The target is a RING-type domain-containing protein from sordariomyceta, possibly a single domain of it: MSTCKICSQELIIELDPEDFNEATSSAAGGSSTSVPDDLLLTCGCHFHWQCFLDESPQIVTSLACPSCNRFVGSTSTTLEGAQQLQVLTKYHNEGGIQVDLDVLPLIKEEAYLVANPAARPARAFMTMCSEGDVGGIIELLKAIEEDEDDDEGSMSSAELLRYQDPLDGMKTGLHIAIEKSREEAVWLLLWLASSVPTAAFPAEVSQASQAMGQGRDTARGPDIRGLRDEQERTARDIAATMGNTWAGFLATGLLEV

The starting nanobody (VHH), numbered sequentially along its chain: EVQLVESGGRLVRTGGSLRLSCAASGLTDKYFVMSWFRQAPGKEREVVADIRWLSGFAWHADFVKGRFTISRDNAKNTVYLQMNSLKPEDTAVYYCARKPSFNSPRPDHWGQGTQVTVSS

Modelled complex:
Amino acid sequence: MSTCKICSQELIIELDPEDFNEATSSAAGGSSTSVPDDLLLTCGCHFHWQCFLDESPQIVTSLACPSCNRFVGSTSTTLEGAQQLQVLTKYHNEGGIQVDLDVLPLIKEEAYLVANPAARPARAFMTMCSEGDVGGIIELLKAIEEDEDDDEGSMSSAELLRYQDPLDGMKTGLHIAIEKSREEAVWLLLWLASSVPTAAFPAEVSQASQAMGQGRDTARGPDIRGLRDEQERTARDIAATMGNTWAGFLATGLLEV
Amino acid sequence: EVQLVESGGRLVRTGGSLRLSCAASGLTDKYFVMSWFRQAPGKEREVVADIRWLSGFAWHADFVKGRFTISRDNAKNTVYLQMNSLKPEDTAVYYCARKPSFNSPRPDHWGQGTQVTVSS
């Protein structure tokens, strides 16, 4: 019997019935024109996801429920031992039930993108670096270059490669690729955005990078190895804390300007 | 406006193969994820596979891994689900959906669904 505290409607999303031909479907027991959408905060208030997300600029500042004003934040301990804020929820949607879903990163990104809509490619870039999606990085750079011809306000590929994430300690893509142990992404970023000599790359890396159609002369700007996060760390400094994971890169000086 | 139209669902025998298609229109950017979901009778919907539109980077649920493959054709604005080694428990309505960002926890647009029935 719970309803969304913002709109007072059922905790479902109605699919447009005019788009469905239900008479030609096998609809027995399994077909529906709606899906669950029930975000439950620790204060006991329920929301549609979009209704909650629309309040994200206020929530990220206060960590308070937009309906009852109770504090819904909590802390967790990072792998480094630091305390980190989170907003834990139970979210029942079309993919099932997600217990302990931390929505704080999601609403921070939404609030940031509301204020900074041109940053959308940069958010995609940081995700791809974090996940090691080298093919995605290449396709994103191609898409940016095509859009640069048509949009004066868009981020250039050079700016994208050097983006510093205000939602994650001003880290670059290189910082996060190191932190997440994404070796192929690190090679690609060094190829595209550093002054590491071409001869210093293993032959198979050079051949793969050239085969992807990304030449080194098109990546203009400061060497990303020199960029520092908000703790004044370069990507090399992070790599040095990770035991032997980056030993080869450290021994050969590949992460040093 | 984004519109998604599935096709290709039909009756197949256990062990058979089937390819589903999802024609998309109204796409205005490239930074989204396309998904296949399914809903068996009396069950809630569940995610089957995701694909990033821009790169083709894909993810598959464990219960279909090795049997189903999501793909897309940028030129045709179409997403596919290749379904091999079908089992009776794969019987469901299959839905195409779009997630508005890489990290979105839910879709913002749905297709009408297409019925897949796997007989023993």

Every structure and binding outcome here is computed, and none comes from a measurement.

The Y31W variant, modelled in complex with the target, is seemingly a weaker binder than the starting design. Y31, in the binder's CDR1, lies against target residues R120, P121 and L140. Tryptophan keeps these contacts and also reaches the target's A143 and I144. The larger ring may fit less comfortably, but the contacts alone do not explain the loss. The starting design remains the parent sequence, on which the next change is made.

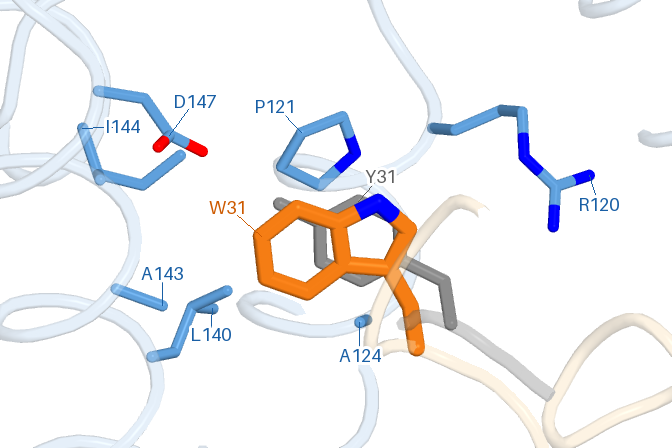
Y31W beside target residues R120, P121, L140, A143 and I144, with the old side chain gray, the new one orange and the target's residues blue. These views use one predicted model apiece and draw its polar contacts as dashes; only those that persist from model to model count as bonds in the text.

The next step evaluates S101H/F102W, both in CDR3, which is predicted to help binding. S101 has no stable partner, whereas histidine hydrogen bonds to target R120. W102 occupies the same helical patch as F102, target A124, T127 and M128, and may cover this largely nonpolar surface more fully. Elsewhere, binder R52 loses its salt bridge to target D133, binder L54 leaves target E139, and binder N103 gives up its hydrogen bond to target T127. This step cannot divide the credit, and both changes enter the parent sequence.

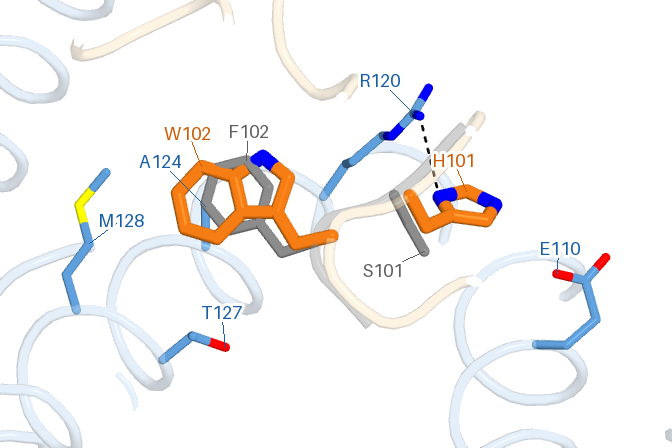
S101H/F102W with target residues E110, R120, A124, T127 and M128.

Once Y31E is in the sequence, affinity is expected to be much lower. The parent's tyrosine rests on target R120, P121, A124 and L140, while the glutamate cannot be placed reliably. An acid might seem a natural partner for that arginine, but the rest of the patch is nonpolar, and putting a charge in place of the ring probably carries a heavy cost. Y31 stays.

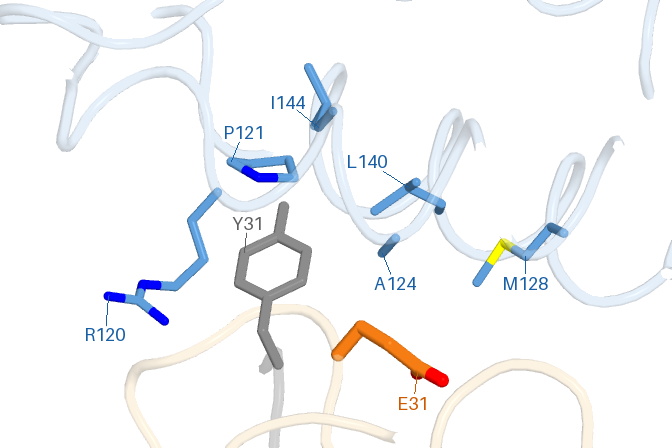
Y31E with target residues R120, P121, A124 and L140.

Predicted binding after F57N/P105Y is weaker. In CDR2, F57 only grazes target D133, and asparagine hydrogen bonds to it. In CDR3, proline sits against target W49, Y91 and L106 and makes a backbone hydrogen bond to target N93. Tyrosine keeps that packing, reaches target L101 and hydrogen bonds to target Q98, but the N93 bond disappears. Other contacts rearrange: binder R45 gains a backbone bond with target E94, while binder H101 and R106 lose hydrogen bonds to target R120 and P36, respectively. Proline's rigidity may help shape the loop, though either change could be responsible. Neither is kept.

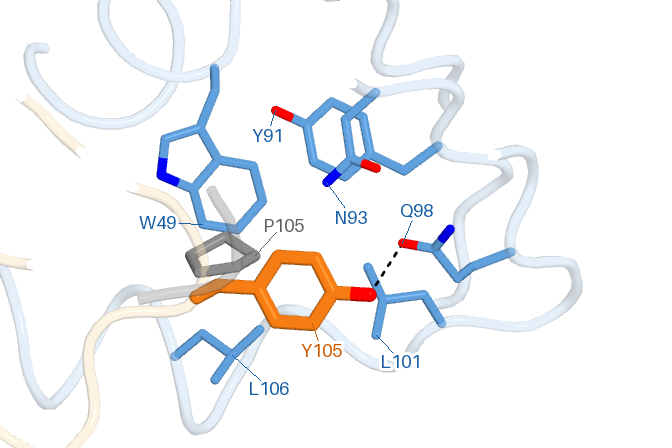
P105Y among target residues W49, Y91, N93, Q98, L101 and L106.

The binder is next modified through P107A, and its computed affinity for the target rises. This CDR3 proline leans on E94, in a target loop, whereas alanine engages that residue through a backbone hydrogen bond. Proline has no amide hydrogen to donate and restricts the backbone, so replacing it plausibly makes the bond possible. Binder N103 also trades its contact with target L106 for a hydrogen bond to target E109. A107 joins the parent sequence.

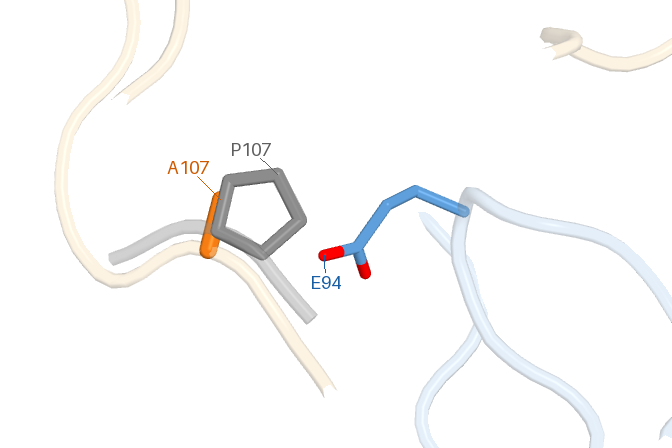
P107A next to target residue E94.

Modelled with the target, the N103S variant seems no different as a binder. The CDR3 asparagine hydrogen bonds to target E109, and the shorter serine only brushes target L106 and E109. That bond apparently adds little, perhaps because water can satisfy the same polar groups. The parent sequence keeps N103.

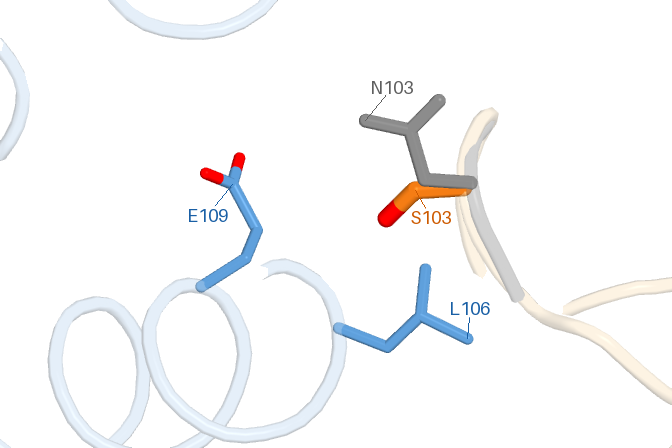
N103S near target residues L106 and E109.

When F57I is evaluated, it neither helps nor hurts predicted binding. Isoleucine settles against target D133, which the CDR2 phenylalanine hardly reaches. A hydrocarbon side chain has little to offer a carboxylate, which may be why closer contact brings no gain. The change is not carried forward.

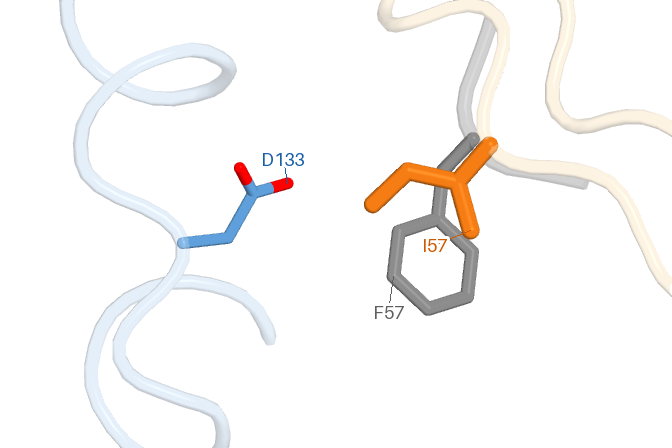
F57I beside target residue D133.

With R52F/A107V in the sequence, expected affinity is lower. R52, in CDR2, forms a salt bridge with target E131; phenylalanine cannot, and lies against target T127 and M128 instead. In CDR3, valine loses alanine's backbone bond to target E94 and finds no lasting contact. The whole binder shifts, with framework residues F37 and R45 leaving target E94 and V35, respectively, for target G95, and binder H101 losing a hydrogen bond to target E110. Each change removes a polar link, so either may contribute, and both are dropped.

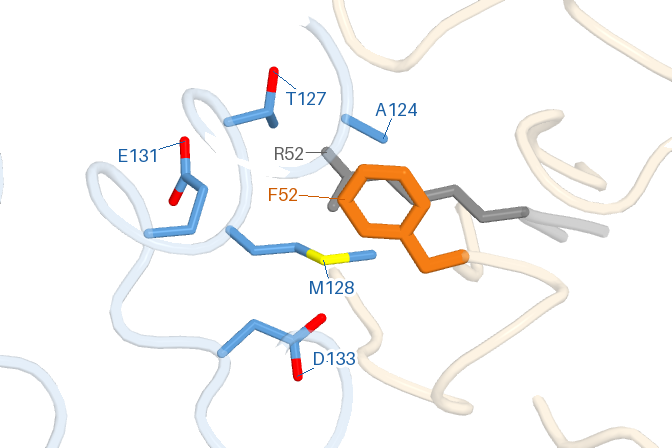
R52F with target residues T127, M128, E131 and D133.

Binding after L54R is predicted to be weaker. The CDR2 leucine meets target L140 in a simple hydrophobic pairing. Arginine retains that contact and extends to target A143, but forms no salt bridge despite the acidic residues in the area. An unpaired charge beside a nonpolar helix face is a likely penalty. L54 remains.

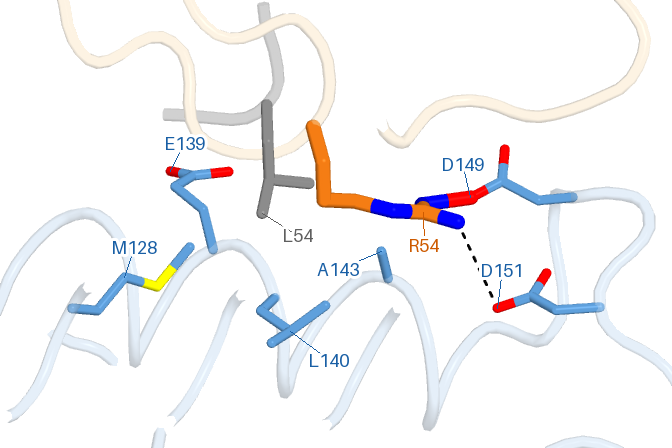
L54R with target residues E139, L140, A143, D149 and D151.

W102Y alters CDR3, and the binder's modelled affinity holds steady. Tyrosine covers target A124, T127 and M128, just as tryptophan does, suggesting that either ring suits the patch. Around it, binder R52 regains a salt bridge to target D133 and binder H101 meets target E109, while binder P105 loses contact with target Y91. With no net gain, the parent sequence retains W102.

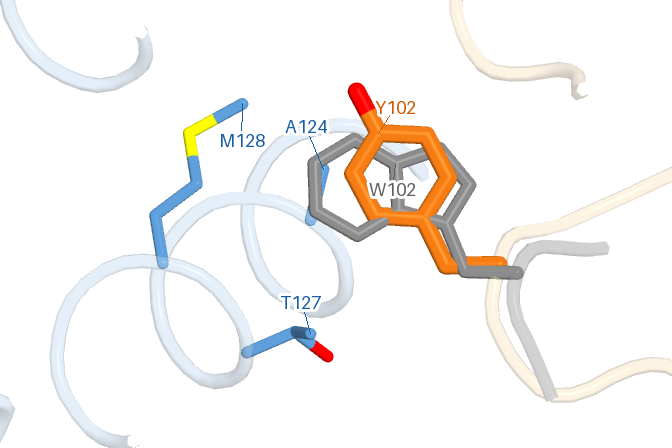
W102Y against target residues A124, T127 and M128.

The N103R variant, in its modelled complex, appears to bind about as well as the parent sequence. Arginine could in principle turn this CDR3 position's hydrogen bond with target E109 into a salt bridge, yet it only skims the target's P105, L106 and E109. Together with the serine result, this suggests that little depends on this side chain. N103 stays.

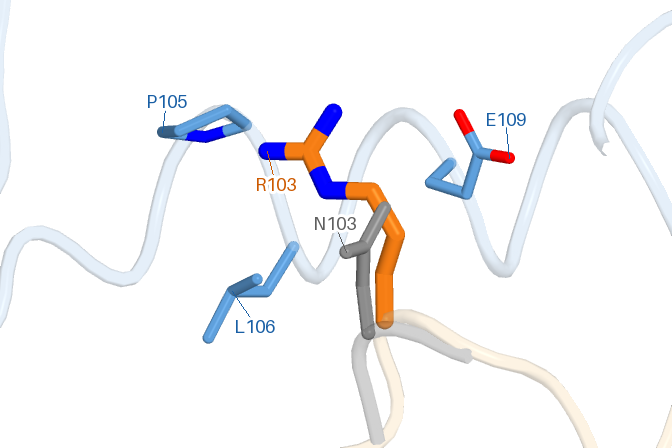
N103R near the target's P105, L106 and E109.

Binding is evaluated for P100L/S104G, which hurts it badly in the prediction. In CDR3, P100 makes a backbone hydrogen bond to target R120, a residue that leucine scarcely contacts. S104 is marginal against target E110, as is glycine against target L106. Further along the loop, N103 loses its bond to target E109 and R106 its packing against target D37 and E94, although binder S55 and F57 gain contacts with target D133. Removing a proline while adding a glycine may loosen CDR3, but their effects cannot be separated here. Both are discarded.

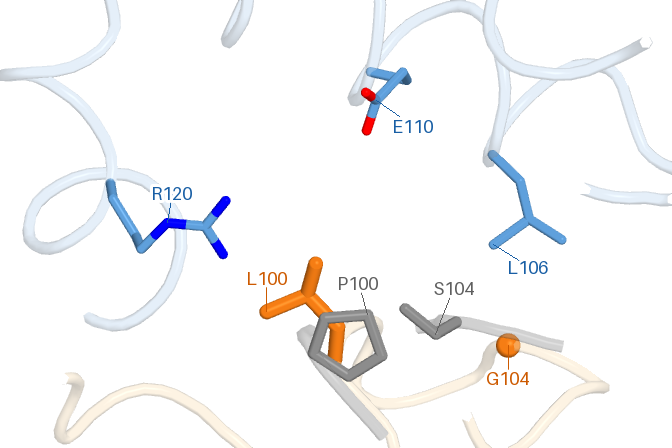
P100L/S104G with target residues L106, E110 and R120.

Once S55T is in place, predicted affinity is higher. The CDR2 serine sits at the fringe of target D133, G136 and E139, while threonine rests directly on G136. A glycine leaves a shallow hollow on a helix surface, and threonine's added methyl group may help fill it. Binder H101 also gains contact with target E109, and binder P105 loses contact with target L106. T55 enters the parent sequence.

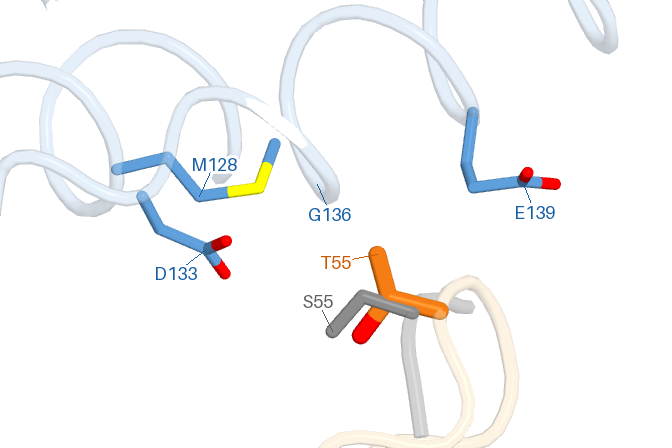
S55T with target residues M128, D133, G136 and E139.

Computed binding after R52Y is much weaker. The salt bridge from CDR2 to target E131 is gone, and tyrosine makes only glancing contact with target R120, P121 and L140. Binder W102 also comes away from target A124 and M128, and new contacts from binder R45 and T55 evidently do not compensate. Because this change is made alone, it points to the arginine itself, which probably both pairs with the acid and helps keep W102 seated. R52 is retained.

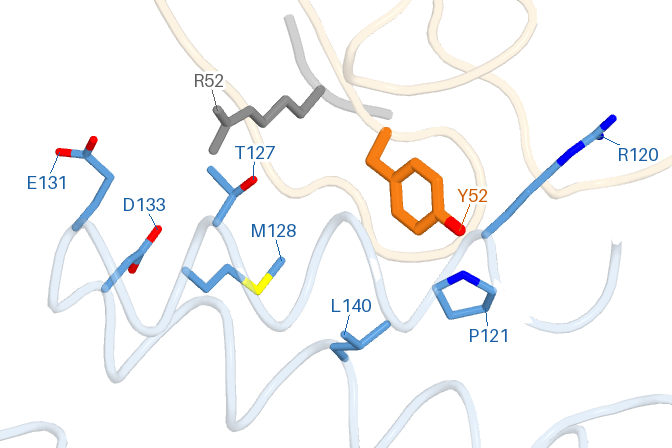
R52Y with target residues R120, P121, M128, E131 and L140.

The binder is modified through T55Y, and its predicted affinity stays level. Where the CDR2 threonine touches target G136, tyrosine spreads across target M128, D133, G136 and E139 and hydrogen bonds to D133. Both cover the glycine, which may be what matters here, since the wider footprint brings no evident benefit. The parent sequence keeps T55.

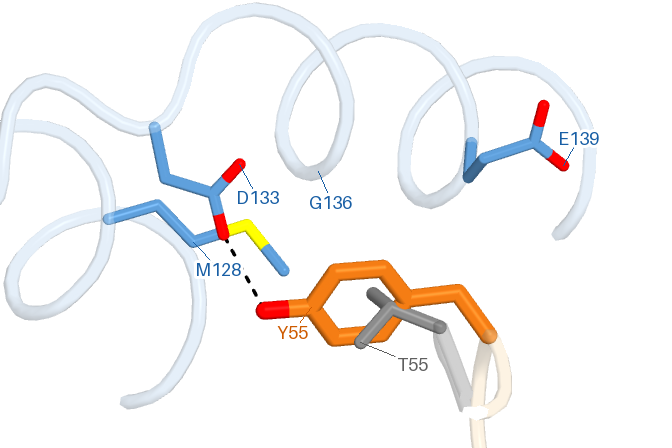
T55Y with target residues M128, D133, G136 and E139.

The H101S variant, modelled on the target, is seemingly neither a stronger nor a weaker binder. In the parent sequence, this CDR3 histidine lies along target E109, E110 and L113 and hydrogen bonds to E110. The restored serine only grazes target R120, and binder P100 loses its backbone bond to that residue, while binder Y31 and P105 regain contact with target A124 and L106, respectively. Histidine thus looks dispensable, which hints that F102W supplies the gain from S101H/F102W, although the surrounding sequence now differs. H101 stays.

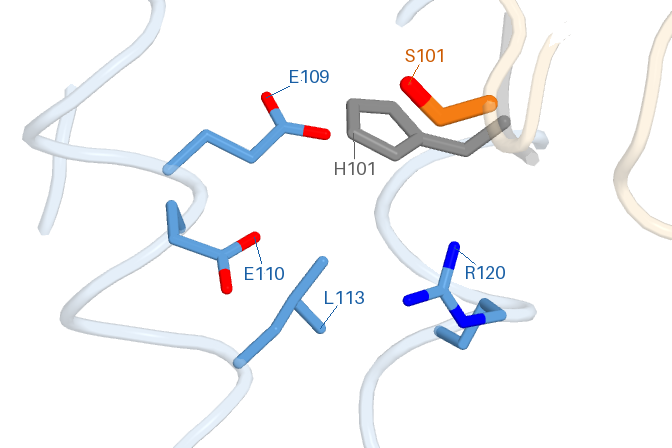
H101S with target residues E109, E110, L113 and R120.

The best design overall carries S55T/S101H/F102W/P107A, has a confidently modelled interface and is predicted to bind far better than the start: EVQLVESGGRLVRTGGSLRLSCAASGLTDKYFVMSWFRQAPGKEREVVADIRWLTGFAWHADFVKGRFTISRDNAKNTVYLQMNSLKPEDTAVYYCARKPHWNSPRADHWGQGTQVTVSS

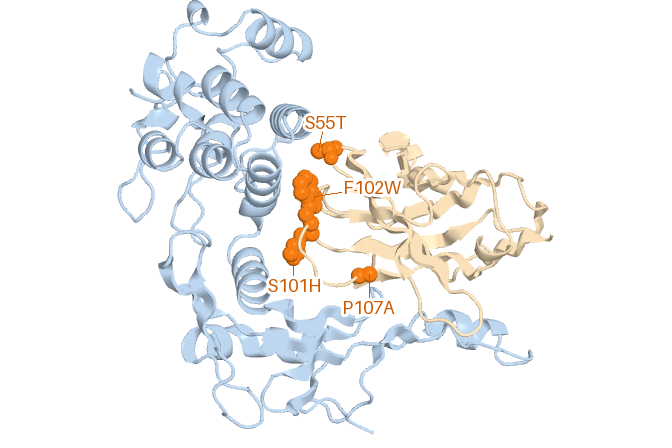
The whole final complex, with the target pale blue, the binder pale orange and the side chains from S55T/S101H/F102W/P107A as orange spheres.

The predictions favor a binder that covers the target's nonpolar helical patches and pairs with the charge beside them. That means tyrosine at binder position 31 against target R120, P121 and L140, leucine at 54 on target L140, tryptophan or tyrosine at 102 over target A124, T127 and M128, and arginine at 52 for target E131. At binder position 55, threonine is enough to cover target G136.

On the target's loops, the predictions favor alanine at binder position 107, with its backbone bonded to target E94. Binder R106 forms salt bridges with target D37 and E94, and framework residues F37 and W110 also lie against E94, though none of these binder residues is tested by substitution. Binder P100, S104 and P105 are best left alone, with the caution that the evidence comes from paired changes. Binder positions 57, 101 and 103 tolerate the single changes tried, without gain.

The changes to avoid, on these predictions, are an acid or a bulkier ring at binder position 31, arginine at 54, an aromatic replacement for R52, and combinations likely to loosen CDR3. A side chain that merely reaches more of the target does not reliably improve predicted binding.